A binder at this site has to satisfy mixed chemistry: the surface is mostly loops, with aromatic rings to cover, backbone groups to hydrogen-bond and charges of both signs to accommodate. The target was an extradiol ring-cleavage dioxygenase class III enzyme subunit B domain-containing protein from Halomonadaceae, possibly a single domain of it, and the binder was a nanobody. All structures and binding effects described here were computed rather than measured.

Target sequence: MLHSLFISHGSPSLVLSDHPARDFLVALGKRLPRPKGALVISAHFETPNLTLGSAAHPETLHDFYGFPEALYRMHYPAPGMPDTARDLAQALQENGIDAALDPSRPLDHGVWSPLSLLWPDAKVPLLPVSVPIALDTDQQLKIAARLGEYAERENLWLVGSGAATHNLGDRKTEFAEPDAWAREFHAWARDTAEAGDLKAIANWQRLAPHARYAHPTPEHFLPLLMSMGAMRGQPMQALHESFSFGNLSMLVLASASLASSWKQAA

Starting nanobody: QVQLVESGGGMVQPGGSLRLSCAASGFTFKNIKMSWVRRAPGKGPEWVSTINRNGSYANYADSVKGRFTISRDNAKNTLYLQMNSLKPEDTALYYCAAKGPDGGPEHWGQGTQVTVSS

Predicted starting complex, target first:
Amino acid sequence: MLHSLFISHGSPSLVLSDHPARDFLVALGKRLPRPKGALVISAHFETPNLTLGSAAHPETLHDFYGFPEALYRMHYPAPGMPDTARDLAQALQENGIDAALDPSRPLDHGVWSPLSLLWPDAKVPLLPVSVPIALDTDQQLKIAARLGEYAERENLWLVGSGAATHNLGDRKTEFAEPDAWAREFHAWARDTAEAGDLKAIANWQRLAPHARYAHPTPEHFLPLLMSMGAMRGQPMQALHESFSFGNLSMLVLASASLASSWKQAA
Amino acid sequence: QVQLVESGGGMVQPGGSLRLSCAASGFTFKNIKMSWVRRAPGKGPEWVSTINRNGSYANYADSVKGRFTISRDNAKNTLYLQMNSLKPEDTALYYCAAKGPDGGPEHWGQGTQVTVSS
């Protein structure tokens, strides 16, 4: 059974805030077992075609500006998984999927910000996986299914890091209530993931309410789509629902395996 | 302080070419995704193009695809927009933009005017 999370990573400043999503991620990391390693699909790792980070000791990337100095001093020295990245690329090739290796890929904030809350000691090895932004949704789902099969076979977790809603042009104060469009898209994404509805997710740009407004560009939604593809139609469960800056969904979804572990540890 | 200074605008005839530049300072340019946005007279802002931090991938609005090329020189902290086969509807004030990640501030320059007219 695949162990998988989709995490809305929020603002880089989440680690410094007292927002409920921060406290939830800290609690989640304390209650869940620890994986031997994780594939991490980050919205901020955009490539035309699939690319795997293969650095042995990836650097921490501060891919933002205008934030408190404390964030620029944060370092997340998690080990990479270069041998696993090469093995995964070969397994994908055997299924007709070309994957590039990037031996210098750093950990962007979509990786280290949420994972610093989940695994603060930085001991879980990480394999960054790109969102293949130039491919269509059927190709993205095909890739995700193979990633999920590999992760399950190798006893690795698969973590998608993005956002269920992402329109920074309609940002409010940190604790403002969400607008109807954000609530409606969030609910659609949650319900679709909870149903395991791959047909609906493959057509999200046409089917989801407010899709173009909620995602003027698609990269932050793709980690959710790919997390569902990796689950291959198995339902996910929402473990946390909130909004940050009004309209930024902080949805966290988990595989049934991890949802059971979360509930039992409560 | 973040500064974005656009240049290279001007008047050009239909079918002509221009190259816009944007000098960036006050942040680590090579770590940040950059965009061009334009504002035609009487209209709201229209996204033109975005380029990732190392320049390996770019995306374009349908209206400019095939005619415009975004590029960056991270050693010079400079963003570029090569505009070919210009049309009167490309007339606009063109802005260089540094988009903050989720919830962060975003910055635009003051813009450079492009006028495509006989």
């Amino acid at each position: 059974m695949l162990h998988s999370l989709f995490i809305s990573h929020g603002s880089p400043s989440l680690v410094l805030s007292d927002h409920p999503a921060r406290d939830f991620l800290v609690a989640l990391g304390k209650r869940l077992p620890r994986p031997k390693g994780a594939l991490v699909i980050s919205a901020h790792f955009e490539t035309p075609n699939l690319t795997l980070g293969s650095a042995a000791h990836p650097e921490t990337l501060h891919d933002f500006y205008g934030f408190p100095e404390a964030l620029y001093r944060m370092h997340y020295p998690a080990p990479g998984m270069p041998d696993t990245a090469r093995d995964l690329a070969q397994a994908l090739q055997e299924n007709g999927i070309d994957a590039a290796l990037d031996p210098s890929r750093p950990l962007d904030h979509g990786v280290w910000s949420p994972l610093s809350l989940l695994w603060p000691d930085a001991k879980v090895p990480l394999l960054p996986v790109s969102v293949p932004i130039a491919l269509d949704t059927d190709q993205q789902l095909k890739i995700a299914a193979r990633l999920g099969e590999y992760a399950e076979r190798e006893n690795l977790w698969l973590v998608g890091s993005g956002a269920a809603t992402h329109n920074l042009g309609d940002r409010k104060t940190e604790f403002a209530e969400p607008d109807a469009w954000a609530r409606e898209f969030h609910a659609w994404a949650r319900d679709t993931a909870e149903a395991g509805d791959l047909k609906a997710i493959a057509n999200w740009q046409r089917l989801a309410p407010h899709a173009r407004y909620a995602h003027p560009t698609p990269e932050h939604f793709l980690p959710l789509l790919m997390s569902m593809g990796a689950m291959r139609g198995q339902p996910m469960q929402a473990l946390h629902e909130s909004f940050s800056f009004g309209n930024l969904s902080m949805l966290v979804l988990a595989s049934a395996s991890l949802a059971s572990s979360w509930k039992q540890a409560a | 302080q973040v500064q974005l200074v656009e240049s290279g605008g001007g008047m050009v005839q239909p079918g002509g070419s221009l190259r816009l530049s944007c000098a960036a300072s006050g942040f680590t340019f090579k770590n940040i995704k950059m965009s061009w946005v334009r504002r035609a007279p009487g209209k709201g802002p229209e996204w033109v193009s975005t380029i990732n931090r190392n320049g390996s991938y770019a995306n374009y609005a349908d209206s400019v695809k095939g005619r415009f090329t975004i590029s960056r020189d991270n050693a010079k902290n400079t963003l570029y927009l090569q505009m070919n086969s210009l049309k009167p509807e490309d007339t606009a004030l063109y802005y260089c933009a540094a988009k903050g990640p989720d919830g962060g501030p975003e910055h635009w320059g003051q813009g450079t005017q492009v006028t495509v007219s006989s």

Numbering runs sequentially along each chain and follows no antibody scheme. In the starting model, binder Val2, Phe27, Ile32, Ala98 and His107 gathered around target Tyr65. Binder Lys33 formed a salt bridge with target Glu46, and binder Asp102 reached from CDR3 to target His9, His166 and His220. Each step was compared with the parent sequence, meaning the best design up to that point.

## Step 1: The CDR3 prolines

Pro101Asn with Pro105Arg was predicted to improve binding, and both edits were kept. Binder Pro101 had rested against target Pro12, Phe64 and Phe67, whereas the asparagine met target His44 and His109 and hydrogen-bonded to the Asp63 backbone. Binder position 105 retained its backbone hydrogen bond to target Tyr65. The new polar contact or a less constrained loop may have helped, but neither edit was tested alone.

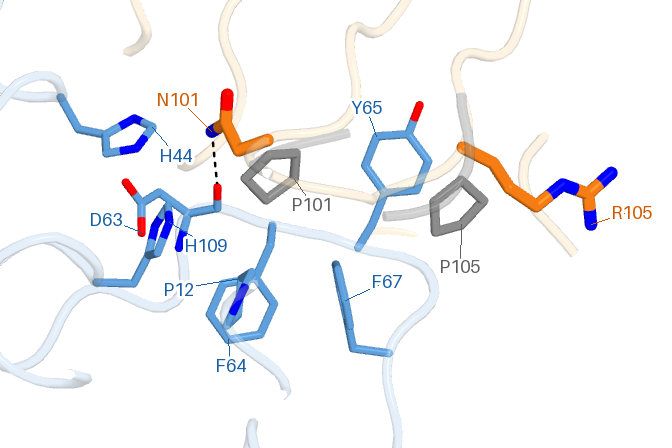
Pro101Asn and Pro105Arg, with old side chains in gray, new ones in orange and target residues, including His44, Asp63 and Tyr65, in blue. Dashes in these pictures mark polar contacts in a single prediction; the description keeps to bonds found in a majority of the models.

## Step 2: Positions 53 and 103

The calculation strongly disfavored Arg53Thr with Gly103Phe. In the parent sequence, CDR2 Arg53 lay against target Leu61 and Pro106, and the backbone of CDR3 Gly103 hydrogen-bonded to target Arg171. The variant could not be placed reliably, so the cost of shortening one side chain or enlarging the other remained unknown. Both edits were dropped.

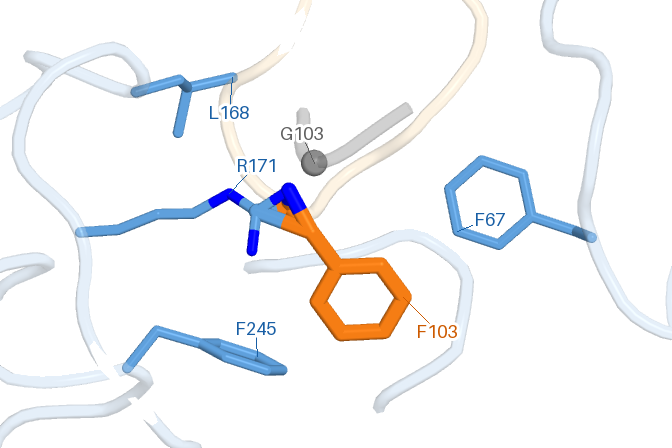
Gly103Phe with target Phe67, Leu168, Arg171 and Phe245.

## Step 3: Positions 31, 99 and 100

Together, Asn31Glu, Lys99Ile and Gly100Trp were predicted to diminish binding sharply and were discarded. CDR1 Asn31 had touched target Leu61 and hydrogen-bonded to the His62 backbone, while CDR3 Lys99 and Gly100 only grazed target Tyr65. No dependable complex emerged. An acid near target Asp63 or a bulky indole in place of glycine could each have been responsible.

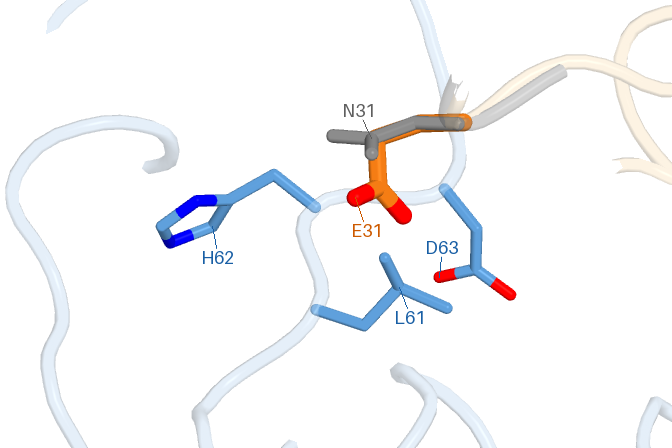
Asn31Glu near target Leu61, His62 and Asp63, with the variant laid onto the earlier design's pose.

## Step 4: Threonine at position 58

Ala58Thr left predicted binding essentially unchanged and was not adopted. Neither residue at this CDR2 position made a lasting contact with the target, so the added hydroxyl and methyl groups presumably had nothing to engage.

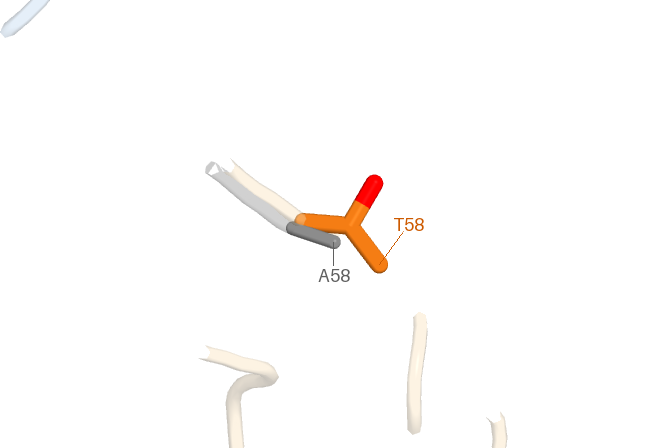
Ala58Thr, with no target residue close enough to be drawn.

## Step 5: Histidine at position 103

Gly103His was favored by the calculation and entered the parent sequence. Glycine had offered only a backbone hydrogen bond to target Arg171. Histidine also bonded to that arginine and nestled against it and target Phe67 and Phe245, which suggests that a compact polar ring suited this aromatic and charged patch.

Nearby, binder Gly100 gained a backbone-to-backbone hydrogen bond with target Tyr65, binder Asn101 left target His44 and Asp63 for Tyr65, and binder Asp102 lost its bond to target His9.

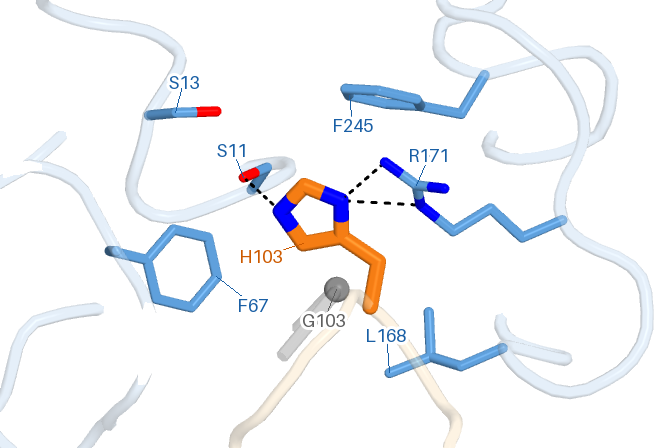
Gly103His with target residues including Phe67, Arg171 and Phe245.

## Step 6: Positions 101 and 103

The reversions Asn101Pro and His103Gly were predicted to impair binding and were not kept. Proline recovered its contacts with target Pro12, Phe64 and Phe67, but the histidine ring's contacts disappeared, as did the bond between binder Gly100 and target Tyr65. The restored nonpolar contact apparently did not make up for those losses.

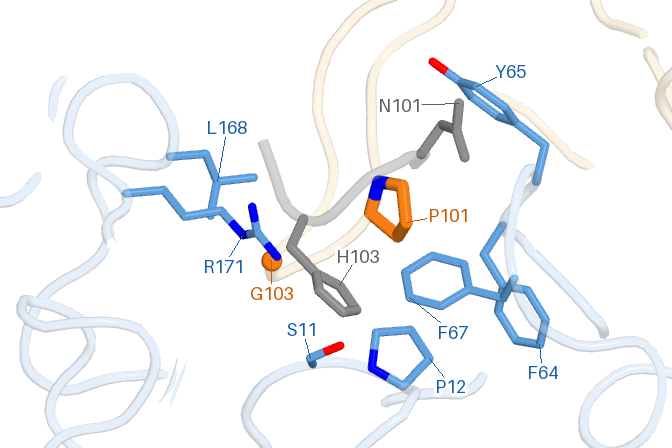
Asn101Pro and His103Gly near target Phe64, Tyr65, Phe67 and Arg171, with the old binder laid onto the new pose.

## Step 7: Tryptophans in CDR3

Lys99Trp with His103Trp was heavily disfavored by the calculation, and the parent sequence stood. Binder position 99 still only brushed target Tyr65. Binder Trp103 covered more of the target, reaching Gly10, Ser11, Pro12, Leu168 and Leu248, but lacked histidine's hydrogen bond to Arg171. That loss, or the strain of fitting either indole, may have outweighed the extra contact.

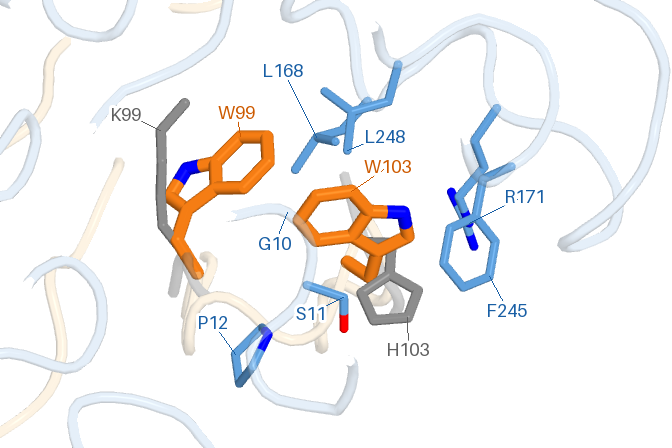
His103Trp and Lys99Trp with target residues including Pro12, Leu168, Arg171 and Phe245.

## Step 8: Positions 32 and 104

Ile32Met and Gly104Ala were predicted to impair binding severely and were set aside. In CDR1, methionine touched target Asp63, Phe64 and Tyr65 just as isoleucine had, and CDR3 position 104 remained at the fringe of the interface. However, binder Ala98 and Gly100 lost their backbone hydrogen bonds to target Tyr65. New contacts from binder Asn101 and Asp102 seemingly could not compensate.

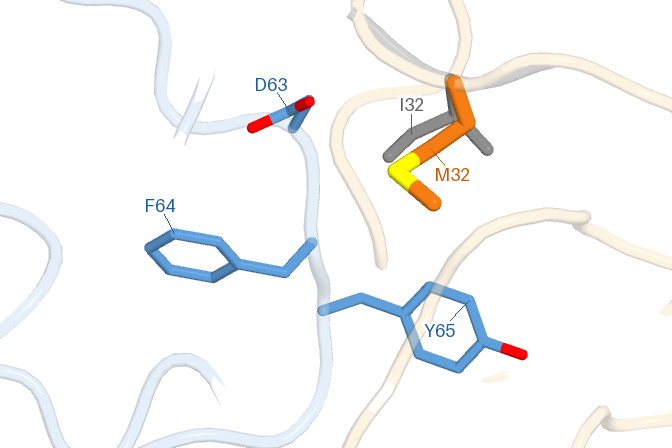
Ile32Met with target Asp63, Phe64 and Tyr65.

## Step 9: Positions 31 and 52

Asn31Gln with Asn52Asp was predicted to boost binding, and the variant became the parent sequence. Glutamine preserved the amide chemistry and the hydrogen bond to the target His62 backbone. In CDR2, Asn52 had made no stable contact, while the aspartate came just within reach of target Arg105, where opposite charges may have helped.

Binder Lys33 also gained a hydrogen bond to the target His44 backbone, and binder Tyr57 exchanged target Ile133 for Phe45 and Thr47. The gain could not be assigned to either edit alone.

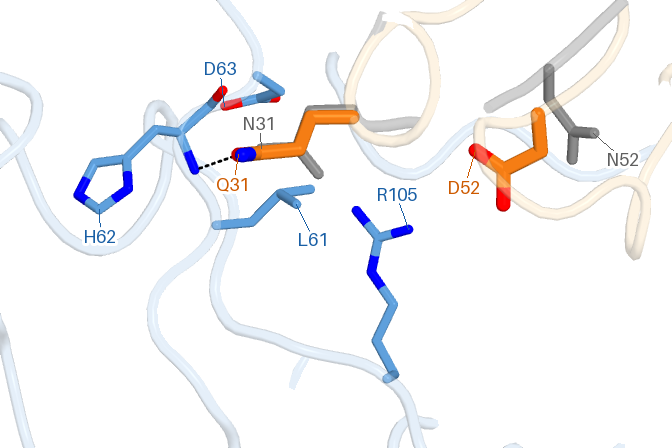
Asn31Gln and Asn52Asp with target Leu61, His62, Asp63 and Arg105.

## Step 10: Larger residues at 32 and 104

Ile32Tyr with Gly104Leu was strongly disfavored by the calculation and went no further. Binder Ile32 had fitted against target Asp63, Phe64 and Tyr65, and binder Gly104 had skimmed target Leu168 and Arg171. The variant gave no trustworthy binding geometry. Limited room would fit both this result and step 8, although the two positions were never varied separately in those steps.

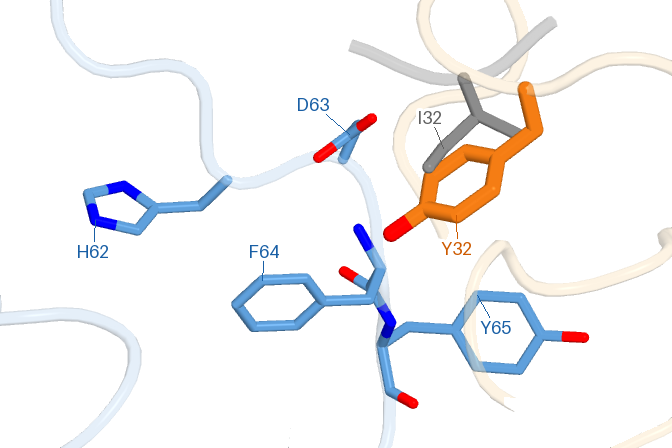
Ile32Tyr with target His62, Asp63, Phe64 and Tyr65.

## Step 11: Glycine at position 53

On its own, Arg53Gly was predicted to diminish binding, so the parent sequence was retained. The edit removed a positive charge from beside target Arg105, but also gave up the arginine's contacts with target Leu61 and Pro106. In this background the lost contact may have mattered more, even though binder Tyr57 newly reached target Thr51 and Asp102.

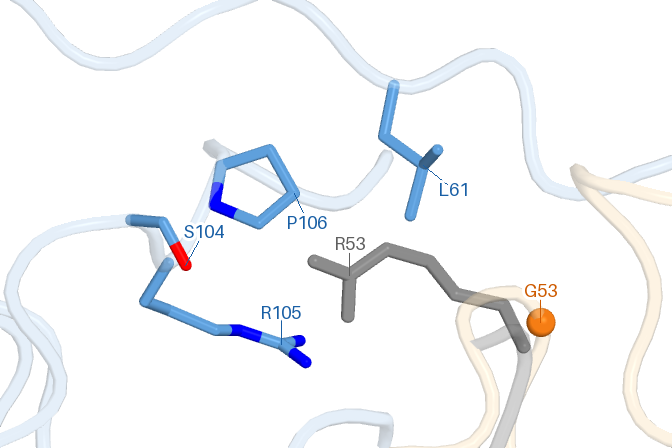
Arg53Gly with target Leu61, Ser104, Arg105 and Pro106.

## Step 12: Positions 31, 53 and 54

Combining Gln31Asn, Arg53Gly and Asn54Ser was predicted to improve binding, and all three were carried forward. Binder Asn31 made the same contacts as glutamine, Gly53 again gave up target Leu61 and Pro106, and CDR2 position 54 had no consistent partner before or after.

The contacts do not explain the reversal from step 11. Relief of repulsion from target Arg105 applied in both cases, so the accompanying edits presumably made the difference, perhaps through loop shape.

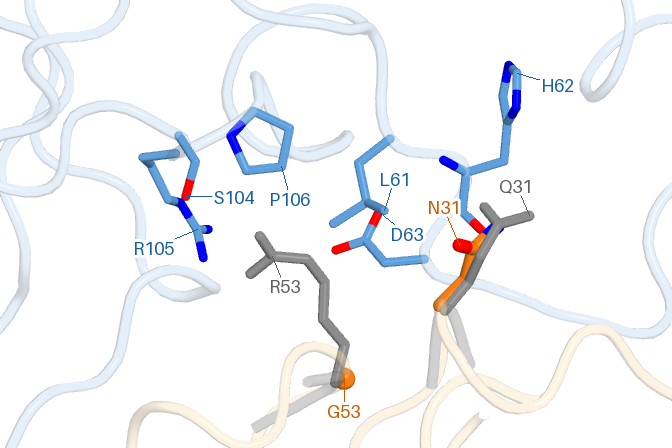
Gln31Asn and Arg53Gly with target residues including Leu61, His62, Arg105 and Pro106.

## Step 13: Positions 31, 52 and 59

Asn31Leu, Asp52Ser and Asn59Arg were predicted to impair binding greatly, and none was retained. The old residues had, respectively, bonded to the target His62 backbone, approached target Arg105 and leaned on target Ile133. With no credible placement of the variant, the cause was uncertain. Leucine's side chain cannot hydrogen-bond, serine lacks the negative charge, and arginine would bring charge to a nonpolar contact.

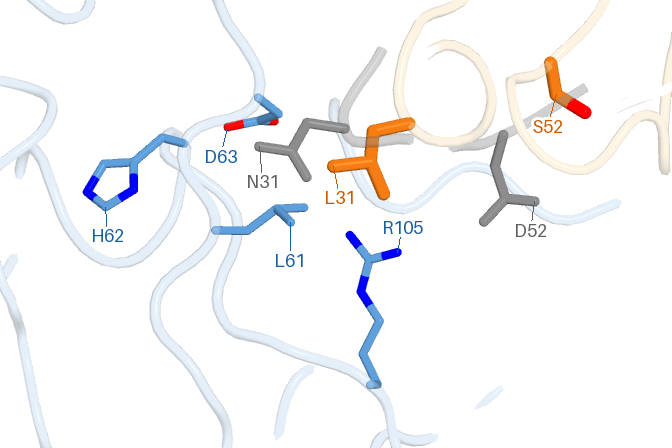
Asn31Leu and Asp52Ser with target Leu61, His62, Asp63 and Arg105.

## Step 14: An edit in each CDR

The calculation disfavored Phe27Gly, Tyr57Asn and Ala98Ile by a wide margin, leaving the parent sequence in place. Binder Phe27 and Ala98 had flanked target Tyr65, while binder Tyr57 lay on target Phe45 and Thr47 and hydrogen-bonded to target Asp102. The variant's position on the target was unresolved. Removing the aromatic rings or crowding target Tyr65 with isoleucine are plausible causes.

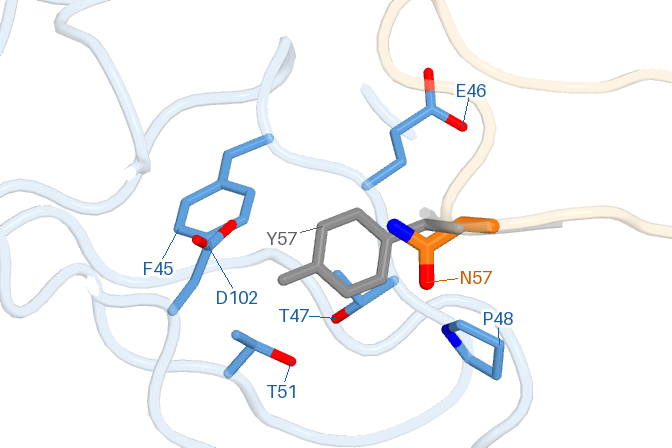
Tyr57Asn with target residues including Phe45, Thr47 and Asp102.

## Step 15: Positions 57 and 100

Tyr57Met with Gly100Asp was predicted to diminish binding substantially and was rejected. Methionine held none of the tyrosine's contacts, and binder Asp100 only glanced off target Tyr65 and Phe67, without glycine's backbone hydrogen bond. Binder Asp102 left target Phe67 and gained bonds to target His44, His109 and His166, apparently too little to offset the losses in both loops.

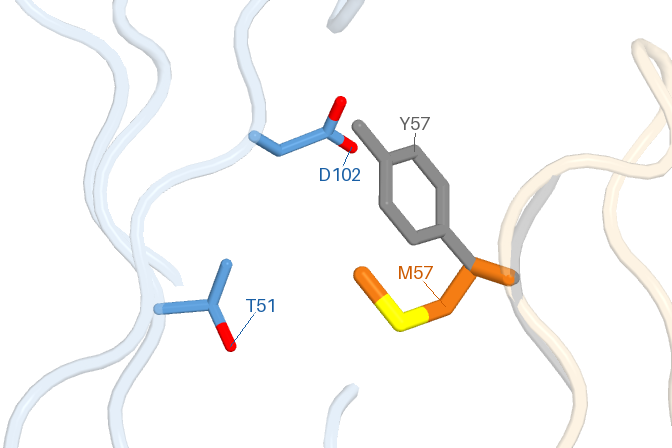
Tyr57Met near target Thr51 and Asp102, with the old binder laid onto the new pose.

## Step 16: Positions 52 and 103

The reversions Asp52Asn and His103Gly were strongly disfavored by the calculation and were not adopted. Binder position 52 lost its light contact with target Arg105. Binder His103 by now only grazed target Arg171, and glycine restored a backbone bond there. The whole binder shifted, however, with its Tyr57 leaving target Phe45 and Asp102 and its Asn59 leaving target Ile133. The replaced residues may have helped to orient the binder despite their sparse contacts.

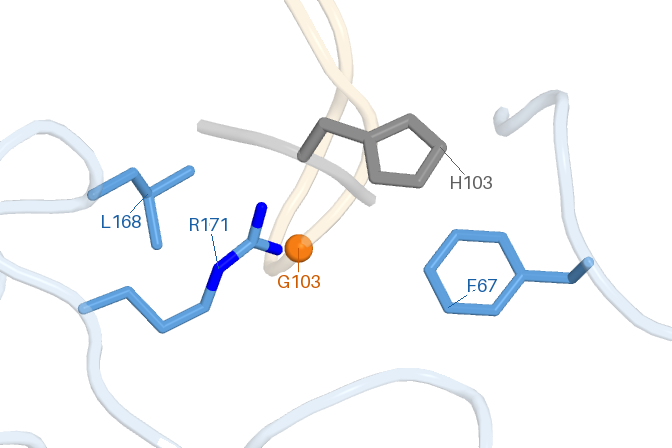
His103Gly near target Phe67, Leu168 and Arg171, with the old binder laid onto the new pose.

## Step 17: Positions 103 and 104

Pairing His103Gly with Gly104Glu was predicted to impair binding, and the parent sequence was kept. Binder Gly103 again bonded to target Arg171, while the glutamate made only faint contacts around target Tyr65, Phe67 and Leu168. Binder Gly100 and Asn101 lost their hold on target Tyr65, and binder Asn59 left target Ile133, suggesting a less well-seated interface.

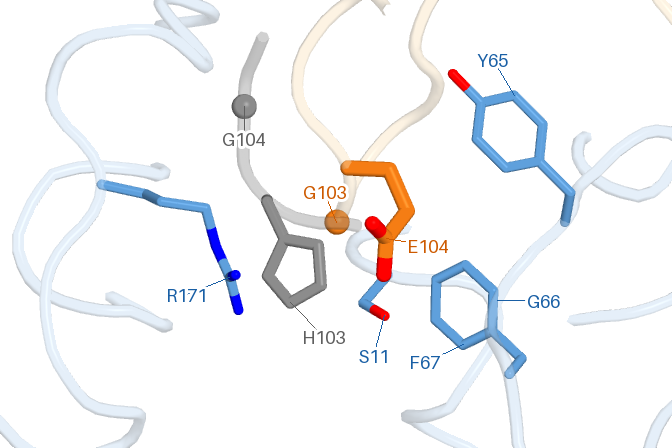
His103Gly and Gly104Glu near target Tyr65, Phe67 and Arg171, with the old binder laid onto the new pose.

## The resulting design

The best design came from step 12 and was strongly favored by the calculation over the start. It carried Asn52Asp, Arg53Gly, Asn54Ser, Pro101Asn, Gly103His and Pro105Arg, and its interface was modelled with confidence.

Final nanobody: QVQLVESGGGMVQPGGSLRLSCAASGFTFKNIKMSWVRRAPGKGPEWVSTIDGSGSYANYADSVKGRFTISRDNAKNTLYLQMNSLKPEDTALYYCAAKGNDHGREHWGQGTQVTVSS

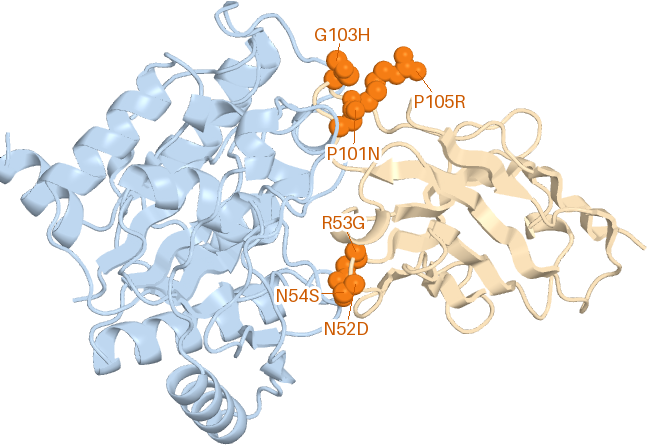
The final complex, with the target in pale blue, the binder in pale orange and side chains that differ from the start as orange spheres.

The predictions favor a binder that surrounds target Tyr65, using nonpolar Val2, Phe27 and Ile32, polar Asn101 and His107, and backbone hydrogen bonds from the small residues Ala98 and Gly100. Around that center, the favored designs have an amide at binder position 31 for the target His62 backbone and a positive Lys33 for target Glu46. Binder Tyr57 supplies a ring for target Phe45 and Thr47 and a hydrogen bond for target Asp102. Binder Asn59 meets target Ile133, and the binder's own Asp102 meets target Phe67 and Arg171.

Histidine is preferred to glycine at binder position 103, and an acid at 52 appears useful, though it was only tested alongside other edits. Glycine at 53 was favored only in combination. The predictions argue against combinations that put bulky residues at binder positions 98 to 100, 103 or 104, replace Ile32 or Tyr57, or sacrifice the backbone hydrogen bonds to target Tyr65.